# Tuning an antibody Fv against a PqqD family protein

The starting design is an antibody Fv modelled against a PqqD family protein from Zetaproteobacteria.

Target: MSETFEIIVPEYPKRVDRLVCEELEEMGSYVYIHEDNGTTVTLNPTASAVFDMCDGEHRAEDMAGLIAETLGVEHAVALRDVNDVLAELSGFGFFQN

Starting design: VH: EVQLQQSGPELVKPGASVKVSCKASGYTFTDFIIYWVKQNHGESLEWIAYISAYNGKTFYNQKFQGKATVTLDKSSSTAFMHLNSLTSEDSAVYYCARIFNYPFFWGQGTLVTVSA VL: QAVVTQESALTTSPGETVTLTCRSSTGAKVSPPFMNWVQEKPDHLFSGLIGVAGFRVPGVPARFSGSLTGDKAVLTITGAQTEDEAIYFCALIYNGRLVFGGGTKLTVL

The two are predicted to dock like this:
Amino acid sequence: MSETFEIIVPEYPKRVDRLVCEELEEMGSYVYIHEDNGTTVTLNPTASAVFDMCDGEHRAEDMAGLIAETLGVEHAVALRDVNDVLAELSGFGFFQN
Amino acid sequence: EVQLQQSGPELVKPGASVKVSCKASGYTFTDFIIYWVKQNHGESLEWIAYISAYNGKTFYNQKFQGKATVTLDKSSSTAFMHLNSLTSEDSAVYYCARIFNYPFFWGQGTLVTVSA
Amino acid sequence: QAVVTQESALTTSPGETVTLTCRSSTGAKVSPPFMNWVQEKPDHLFSGLIGVAGFRVPGVPARFSGSLTGDKAVLTITGAQTEDEAIYFCALIYNGRLVFGGGTKLTVL
């Protein structure tokens, strides 16, 4: 199985239109379901917040700025984590652009 | 001591413009976001915009697109909000604030009164 | 748009426990990293109360606690005091945009 793929993340990621989000209260996490193909991802609260900002108007650094401020972490740390989340979501096909 | 000091009250006529300043002190200005908030006479709060002092990026409430313009000057640690084409509906108290990142601070507010 | 709903007014008595609620009117979730409670006292004196993940602002009395599940945030005042009479706003980032609740006027009699 090939392990090397180029993951392309849009500069301004935009969530697919037909998306359902459900909270797993017992796990403290959020399940997102792509209604067109049934693809499912489970995100922790911070990753969920990143995905919620993917409205086609935020860059990774804009998301990281808000995350860094809100959590009180360094911007570089937040940006690395945001980029990891975006790459995962892009790889699962959750962006329309 | 952390402080957000806003400019003084404004009494202006319809059609005028005002520029509210918000000088930050006591923390590293360039690390944080400044939020601008309108408090109406009914005491409700509306978000106007925010500006990141880190990278200058701005985001606006769609309702205030064209009404408000937010800027900053890193060298003076000051954020600004410009309101144009004022009407009586713009009469309110306006705040700059740090809302989601500790330490949380609100400016003292700037009263804008638009009177014929 | 009213995206976030709070009780308009609540009345309690000194020593009682009171719970203030902040809920998305559309059922959209409220994300823990992007929520705070703000107290407004007379003369437009705004103070933060609860931060990310239940972090309490230094100087805020221990009687204030917060919780968050899905589309609902709760502020609890355990043993309310007369000086807690104020307007309480929830402040949320929803889709990268700040939304305030309508505010709850708490009366302590």

The heavy chain lies along the target helix bearing Asp62, Leu66 and Glu69. The light chain covers the helix from Pro45 to Asp52 and reaches the strands at Cys21 and Tyr30. Numbering is sequential along each chain, with no antibody scheme applied.

All structures and outcomes here are computed, not measured. Each trial makes swaps in the incumbent, the best design so far, and is compared with it. Because swaps come in groups, explanations are inferences.

## The light chain at Asp52

What happens with light Val30→Ala and Asn95→Ser?

Result: The design ranks better and becomes the incumbent. Asn95 only brushed target Asp52 and its neighbors, whereas the shorter serine hydrogen-bonds to Asp52's backbone. Ala30 gives up a faint touch on target Tyr30. Heavy-chain hydrogen bonds to target Glu57, His58 and Asp62 also appear, perhaps offsetting light Lys29's lost bonds to target Ser48 and Asp52.

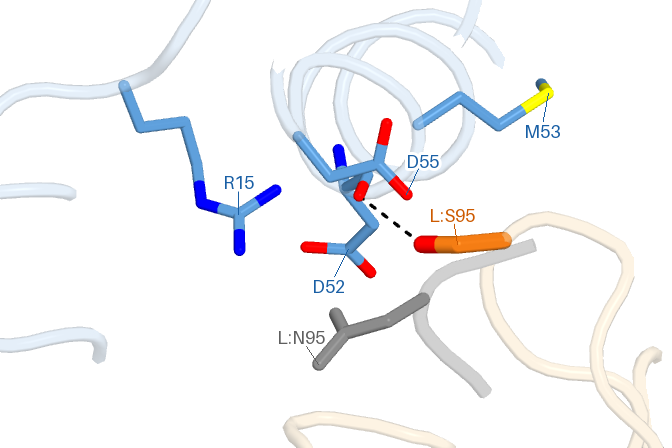
Light Asn95→Ser near target Asp52 and Asp55, with the old side chain gray, the new one orange and target residues blue. These views use one predicted model apiece and draw its polar contacts as dashes; the text follows the consensus of the predictions, so the two can differ.

## CDR-H2 at His58 and Asp62

How do heavy Lys57→Trp and Arg98→Ile fare?

Result: They rank far worse, and no reliable pose emerges. Lys57 had a salt bridge to target Asp62 and a hydrogen bond to Glu57's backbone, while Arg98 grazed Glu69. Removing positive charge probably suits this acidic surface poorly.

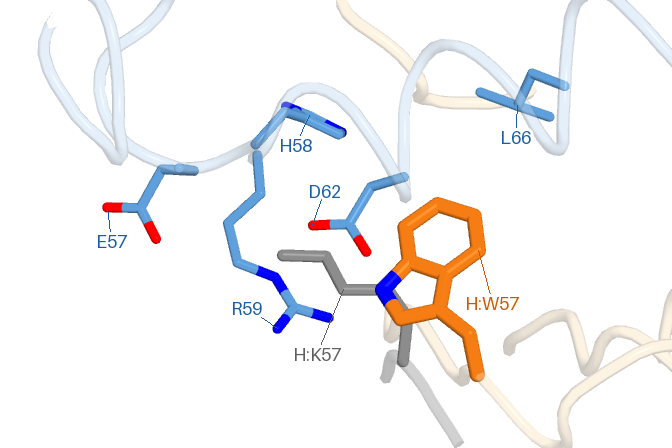
Heavy Lys57→Trp near target Glu57 and Asp62.

What about heavy Tyr50→Arg with light Tyr94→Leu?

Result: The pair is predicted to destabilize the complex greatly, leaving its arrangement uncertain. Tyr50 hydrogen-bonded to target His58 and lay against Leu66, a double role that flexible, charged arginine may not fill. Tyr94's ring rested on target Asp52.

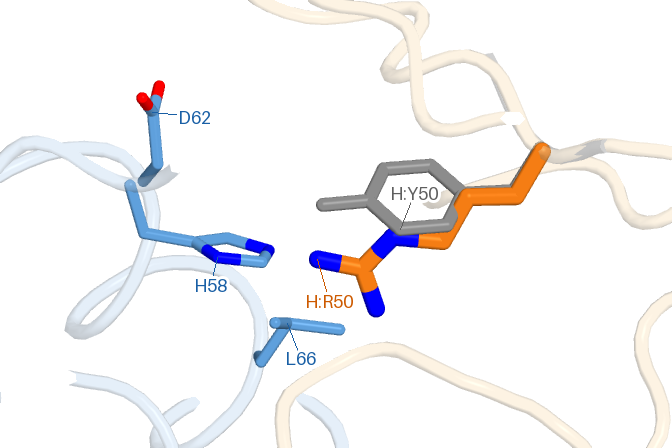
Heavy Tyr50→Arg, overlaid on the earlier pose, near target His58 and Leu66.

What follows from heavy Phe59→Gln and Phe100→Asn?

Result: The design ranks far worse and cannot be placed with confidence. Phe59 covered target Glu57 and His58; Phe100, in CDR-H3, covered Leu66, Glu69 and Thr70. Polar amides likely offer too little hydrophobic surface to replace these rings.

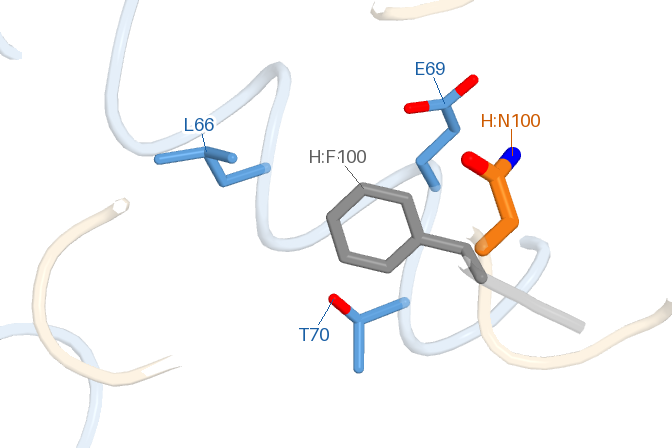
Heavy Phe100→Asn, overlaid on the earlier pose, near target Leu66, Glu69 and Thr70.

## The helix around Glu69

How does the complex take heavy Phe100→Ala and light Tyr94→Phe?

Result: Binding is predicted to weaken. Alanine still touches target Glu69 but cannot reach Leu66 or Thr70. Light Phe94 keeps the contact with target Asp52, so the missing heavy-chain ring is the likelier cause.

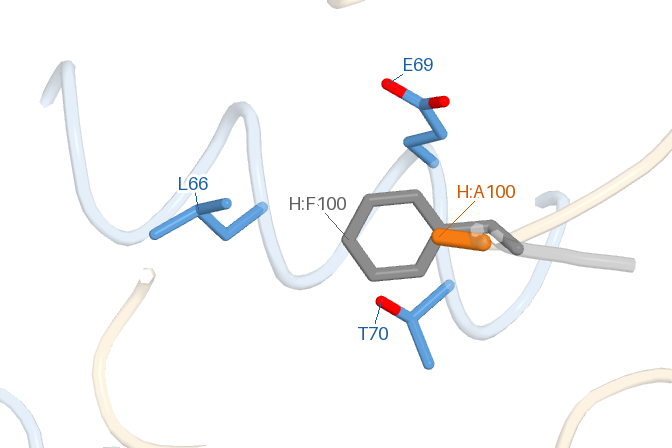
Heavy Phe100→Ala beside target Leu66, Glu69 and Thr70.

And heavy Phe100→Lys with light Ser95→Met?

Result: This ranks far worse, with no dependable pose. Lysine might complement target Glu69, but it brings charge to the nonpolar patch at Leu66. Methionine cannot make serine's side-chain hydrogen bond to target Asp52.

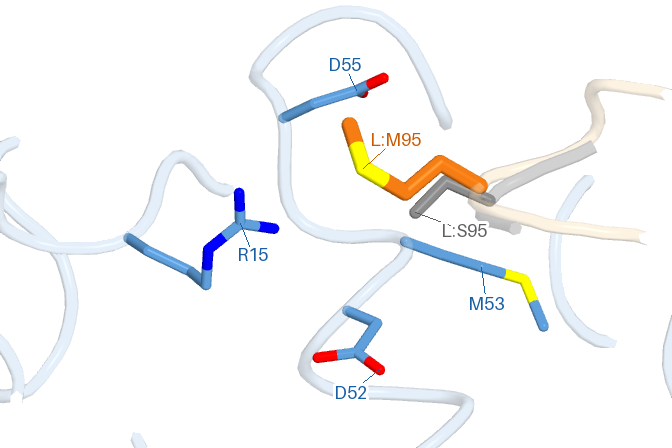
Light Ser95→Met near target Asp52 and Asp55.

What do heavy Asp31→Arg, Phe32→Lys and Phe59→Ser do?

Result: They are predicted to weaken binding sharply, and the pose becomes unclear. In CDR-H1, Asp31 skimmed target Glu69 and Phe32 leaned on it. Any attraction from the new charges apparently fails to repay the lost rings, including Phe59's over target Glu57 and His58.

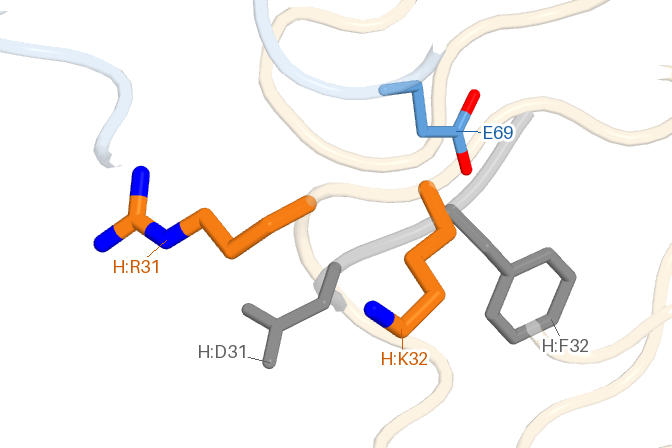
Heavy Asp31→Arg and Phe32→Lys, overlaid on the earlier pose, near target Glu69.

## The loop from Glu57 to Arg59

What comes of heavy Lys57→Arg and Asn101→Ser with light Ala30→Glu?

Result: The trio is predicted to stabilize the complex greatly and forms the new incumbent. Arg57 preserves lysine's bonds to target Asp62 and Glu57, despite sitting near positive Arg59. Heavy Ser101 grazes target Glu69 instead of Thr70. Light Glu30 skims target Arg15, Leu19, Cys21 and Tyr32, where alanine had no lasting contact.

The pose also shifts: light Lys29 pairs backbones with target Cys21, and heavy Tyr54 and Phe59 reach target Glu61 and Asp62, respectively. This reseating may matter more than any one side chain.

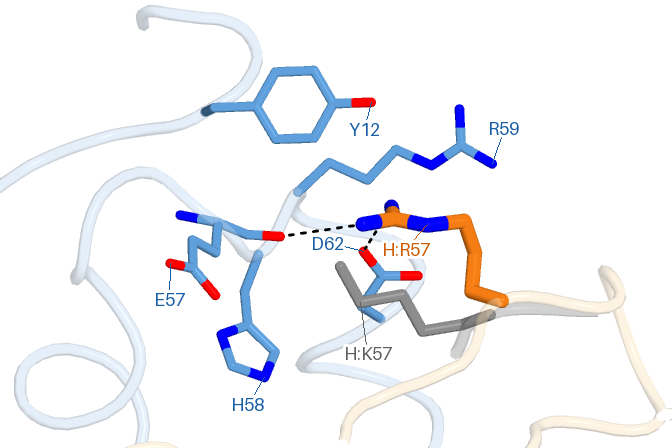
Heavy Lys57→Arg near target Glu57, Arg59 and Asp62.

Where do heavy Tyr50→Ile and light Arg56→Asn lead?

Result: The design ranks far worse, without a trustworthy pose. Isoleucine cannot make Tyr50's hydrogen bond to target His58. Arg56 had no regular target contact, so any effect there is probably indirect.

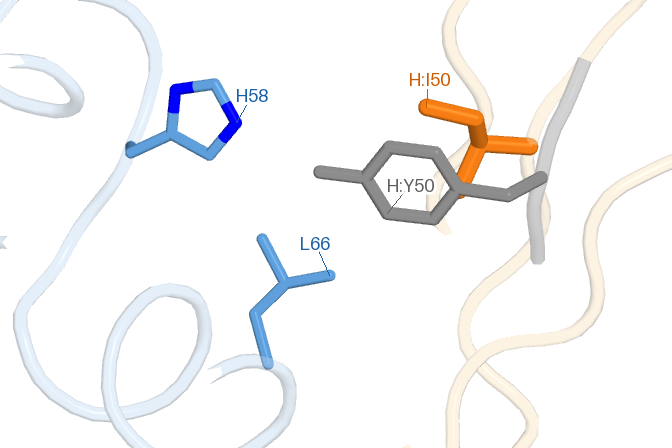
Heavy Tyr50→Ile, overlaid on the earlier pose, near target His58 and Leu66.

## The helices and the neighboring strands

How about heavy Phe100→Leu with light Pro58→Glu and Ser95→Tyr?

Result: Predicted binding weakens. Leucine keeps target Glu69 and adds Leu66, so the cost may lie elsewhere. Light Glu58 loses proline's contact with target Leu71, and light Tyr95 trades a side-chain hydrogen bond for packing against target Asp52 and Asp55. Light-chain contacts with target Tyr30 and Pro45 also fall away.

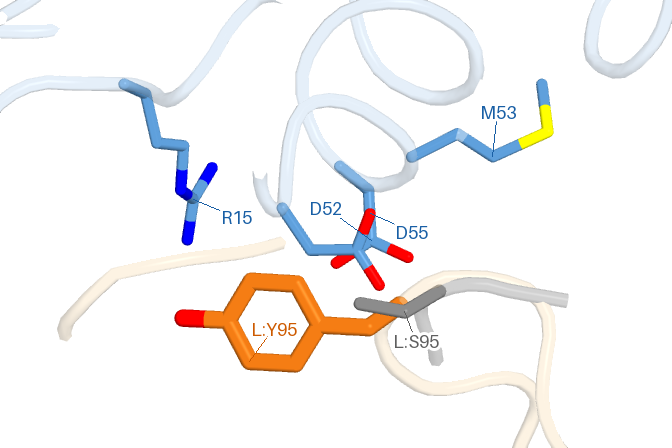
Light Ser95→Tyr beside target Asp52 and Asp55.

What is the effect of light Pro32→Gly and Ser95→Lys?

Result: The pair ranks far worse, and no clear pose is found. Pro32 sat against target Cys21 and Tyr30; glycine removes that surface and may loosen CDR-L1. Lysine may be too long for serine's spot beside target Asp52, despite the attractive charge.

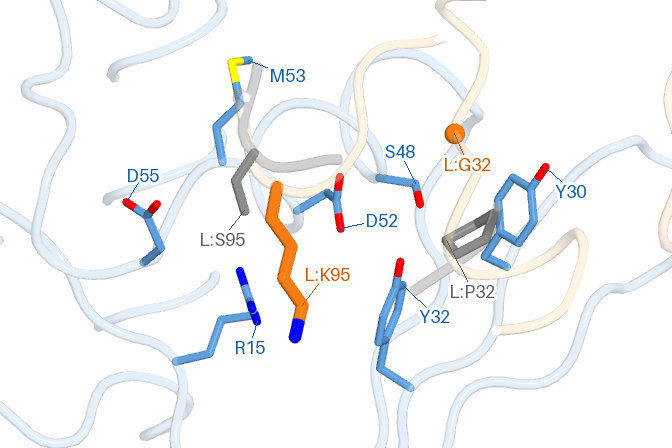
Light Ser95→Lys and Pro32→Gly near target Tyr30 and Asp52.

What changes with heavy Phe29→Ser and Phe100→Arg plus light Phe55→Tyr?

Result: The complex is predicted to be much less stable. Arg100 touches target Glu69 as phenylalanine did, but gains no salt bridge. Light Tyr55 loses target Pro45 and Leu71, suggesting a hydroxyl fits poorly there. Heavy position 29 has no lasting target contact either way, though it may support its loop.

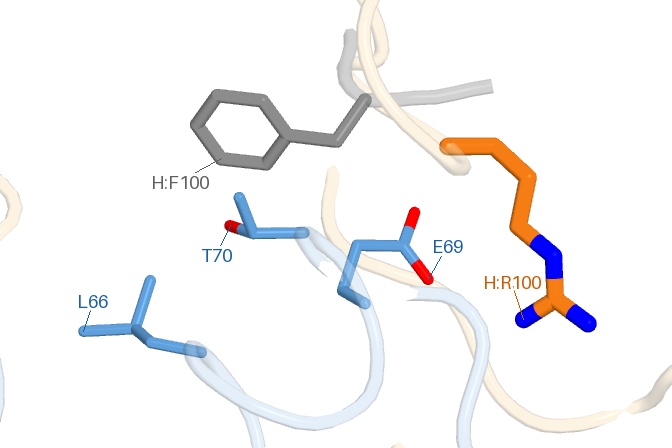
Heavy Phe100→Arg beside target Leu66, Glu69 and Thr70.

How do heavy Arg98→Lys and light Pro32→Lys compare?

Result: They rank far worse. Heavy Lys98 keeps the salt bridge to target Glu69, and light Lys32 gains one to Glu23, keeping Tyr30 but leaving Cys21. However, heavy Phe32 and Ile33 lose contacts with target Glu69, and light Phe34 leaves target Tyr30. A new salt bridge may not compensate for disturbed loops.

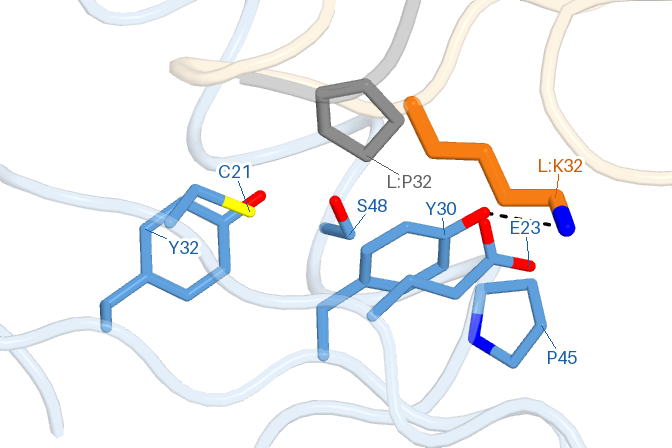
Light Pro32→Lys near target Cys21, Glu23 and Tyr30.

What happens with light Ser31→His, Ala53→Met and Ile93→His?

Result: Binding is predicted to weaken greatly. His31 loses serine's hydrogen bond to target Asp52. Met53 still meets target Pro45, and His93 still only brushes Asp52. Light Phe34 and Phe55 come off target Tyr30 and Pro45, respectively, suggesting that the added bulk crowds this face.

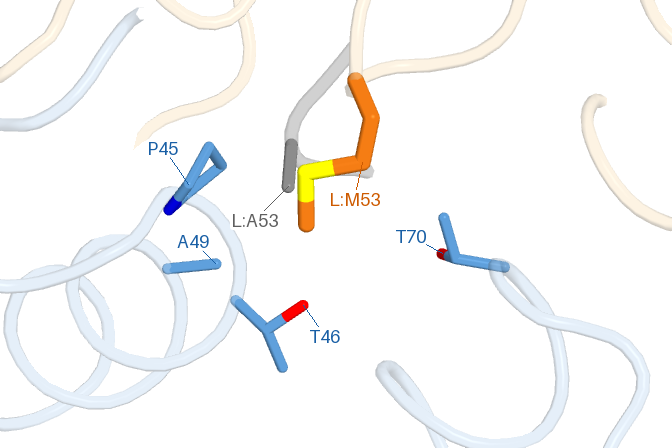
Light Ala53→Met near target Pro45 and Ala49.

What about heavy Phe100→Glu and light Arg97→Tyr?

Result: The design ranks far worse and has no convincing pose. Glutamate would put like charge where Phe100 met target Glu69, while tyrosine cannot form Arg97's salt bridges to target Asp55 and Glu57.

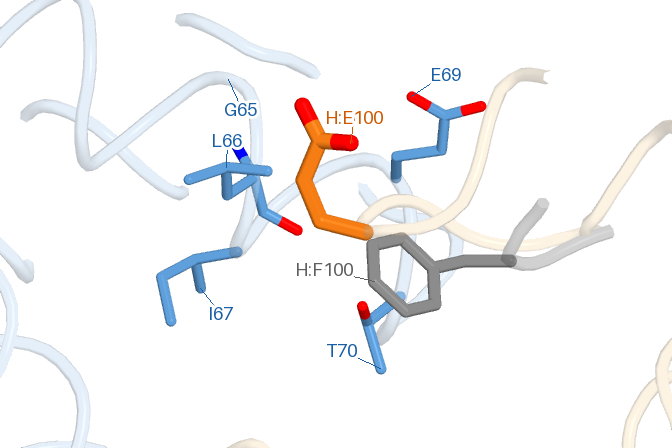
Heavy Phe100→Glu, overlaid on the earlier pose, near target Leu66 and Glu69.

## The edges at His75 and Leu19

How do heavy Tyr54→Trp and light Pro33→Asn fare?

Result: They are predicted to strengthen binding, and both enter the incumbent. Trp54 keeps target His75 but leaves Glu61, which now hydrogen-bonds to heavy Asn55. Heavy Phe32 gains target Ala68, though light-chain contacts with Leu71 go. Light position 33 has no persistent target contact before or after, so contacts do not settle which swap helps.

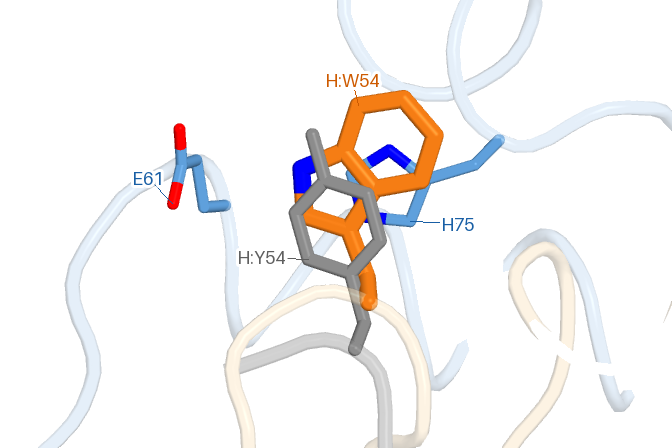
Heavy Tyr54→Trp beside target Glu61 and His75.

What follows from heavy Trp54→Tyr and Phe100→Arg with light Ala53→Thr?

Result: The design ranks far worse, its pose unresolved. The old residues touched target His75, Glu69 with Thr70, and Pro45, respectively. Earlier incumbents accommodated Tyr54, so suspicion falls more on the charge at heavy 100 or the branching at light 53.

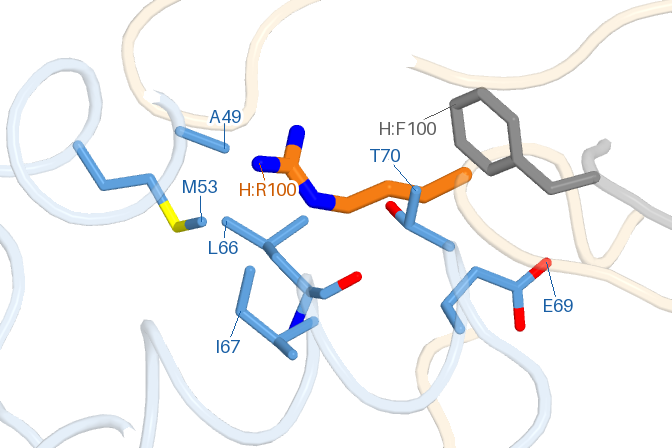
Heavy Phe100→Arg, overlaid on the earlier pose, near target Leu66, Glu69 and Thr70.

And heavy Ala53→Ser with light Glu30→Ala?

Result: The pair is predicted to destabilize the complex. Light Ala30 gains a backbone hydrogen bond to target Arg15 but loses glutamate's packing against Leu19. Heavy position 53 makes no regular target contact in either form, yet heavy-chain packing on target Leu66, Ala68 and Glu69 thins, so either swap could contribute.

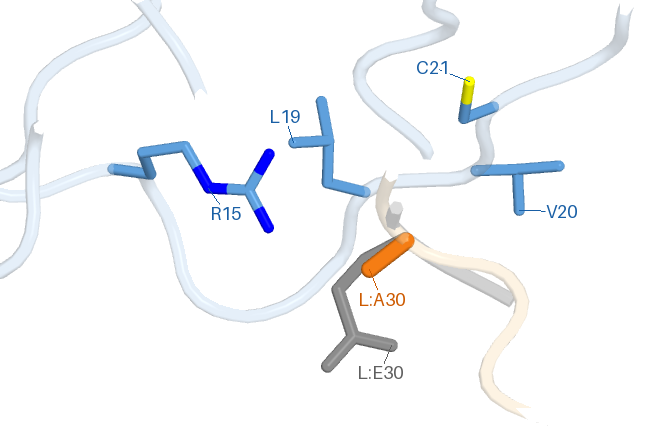
Light Glu30→Ala near target Arg15 and Leu19.

## The whole interface

The best design carries heavy Tyr54→Trp, Lys57→Arg and Asn101→Ser, with light Val30→Glu, Pro33→Asn and Asn95→Ser. It ranks far better than the start, and its interface is predicted with confidence.

Final design: VH: EVQLQQSGPELVKPGASVKVSCKASGYTFTDFIIYWVKQNHGESLEWIAYISAWNGRTFYNQKFQGKATVTLDKSSSTAFMHLNSLTSEDSAVYYCARIFSYPFFWGQGTLVTVSA VL: QAVVTQESALTTSPGETVTLTCRSSTGAKESPNFMNWVQEKPDHLFSGLIGVAGFRVPGVPARFSGSLTGDKAVLTITGAQTEDEAIYFCALIYSGRLVFGGGTKLTVL

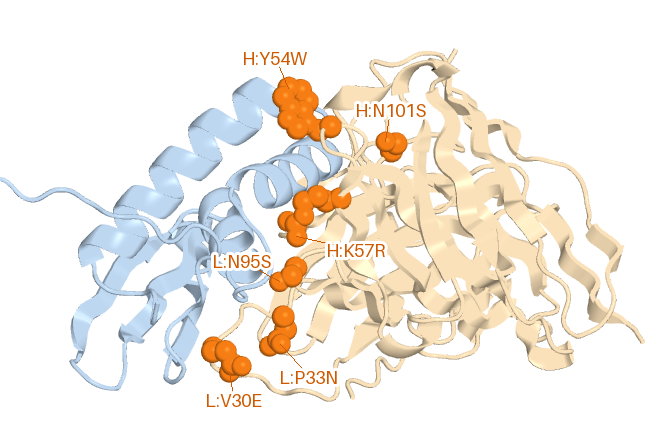
The final complex, with the target pale blue, the binder pale orange and side chains that differ from the start as orange spheres.

Along the target's Leu66–Thr70 stretch, the predictions favor hydrophobic cover from heavy Ile33 and Phe100. They favor aromatics at heavy 50 and 59 beside target His58, with Tyr50's hydroxyl retained, and at heavy 54 against target His75. Positive charge suits heavy 57, heavy 98 and light 97, facing target Asp62, Glu69 and Glu57, respectively.

On the light chain, they favor small serines at 31 and 95 for hydrogen bonds to target Asp52. Glu30 and Pro32 fit the target's strands, Phe34 covers target Tyr30 and Ala49, and Ala53 and Phe55 meet target Pro45.

Although no swap was tested alone, the predictions argue against polar or charged residues at heavy 100, bulk beside target Asp52, and trading rings for charges simply because the target is acidic.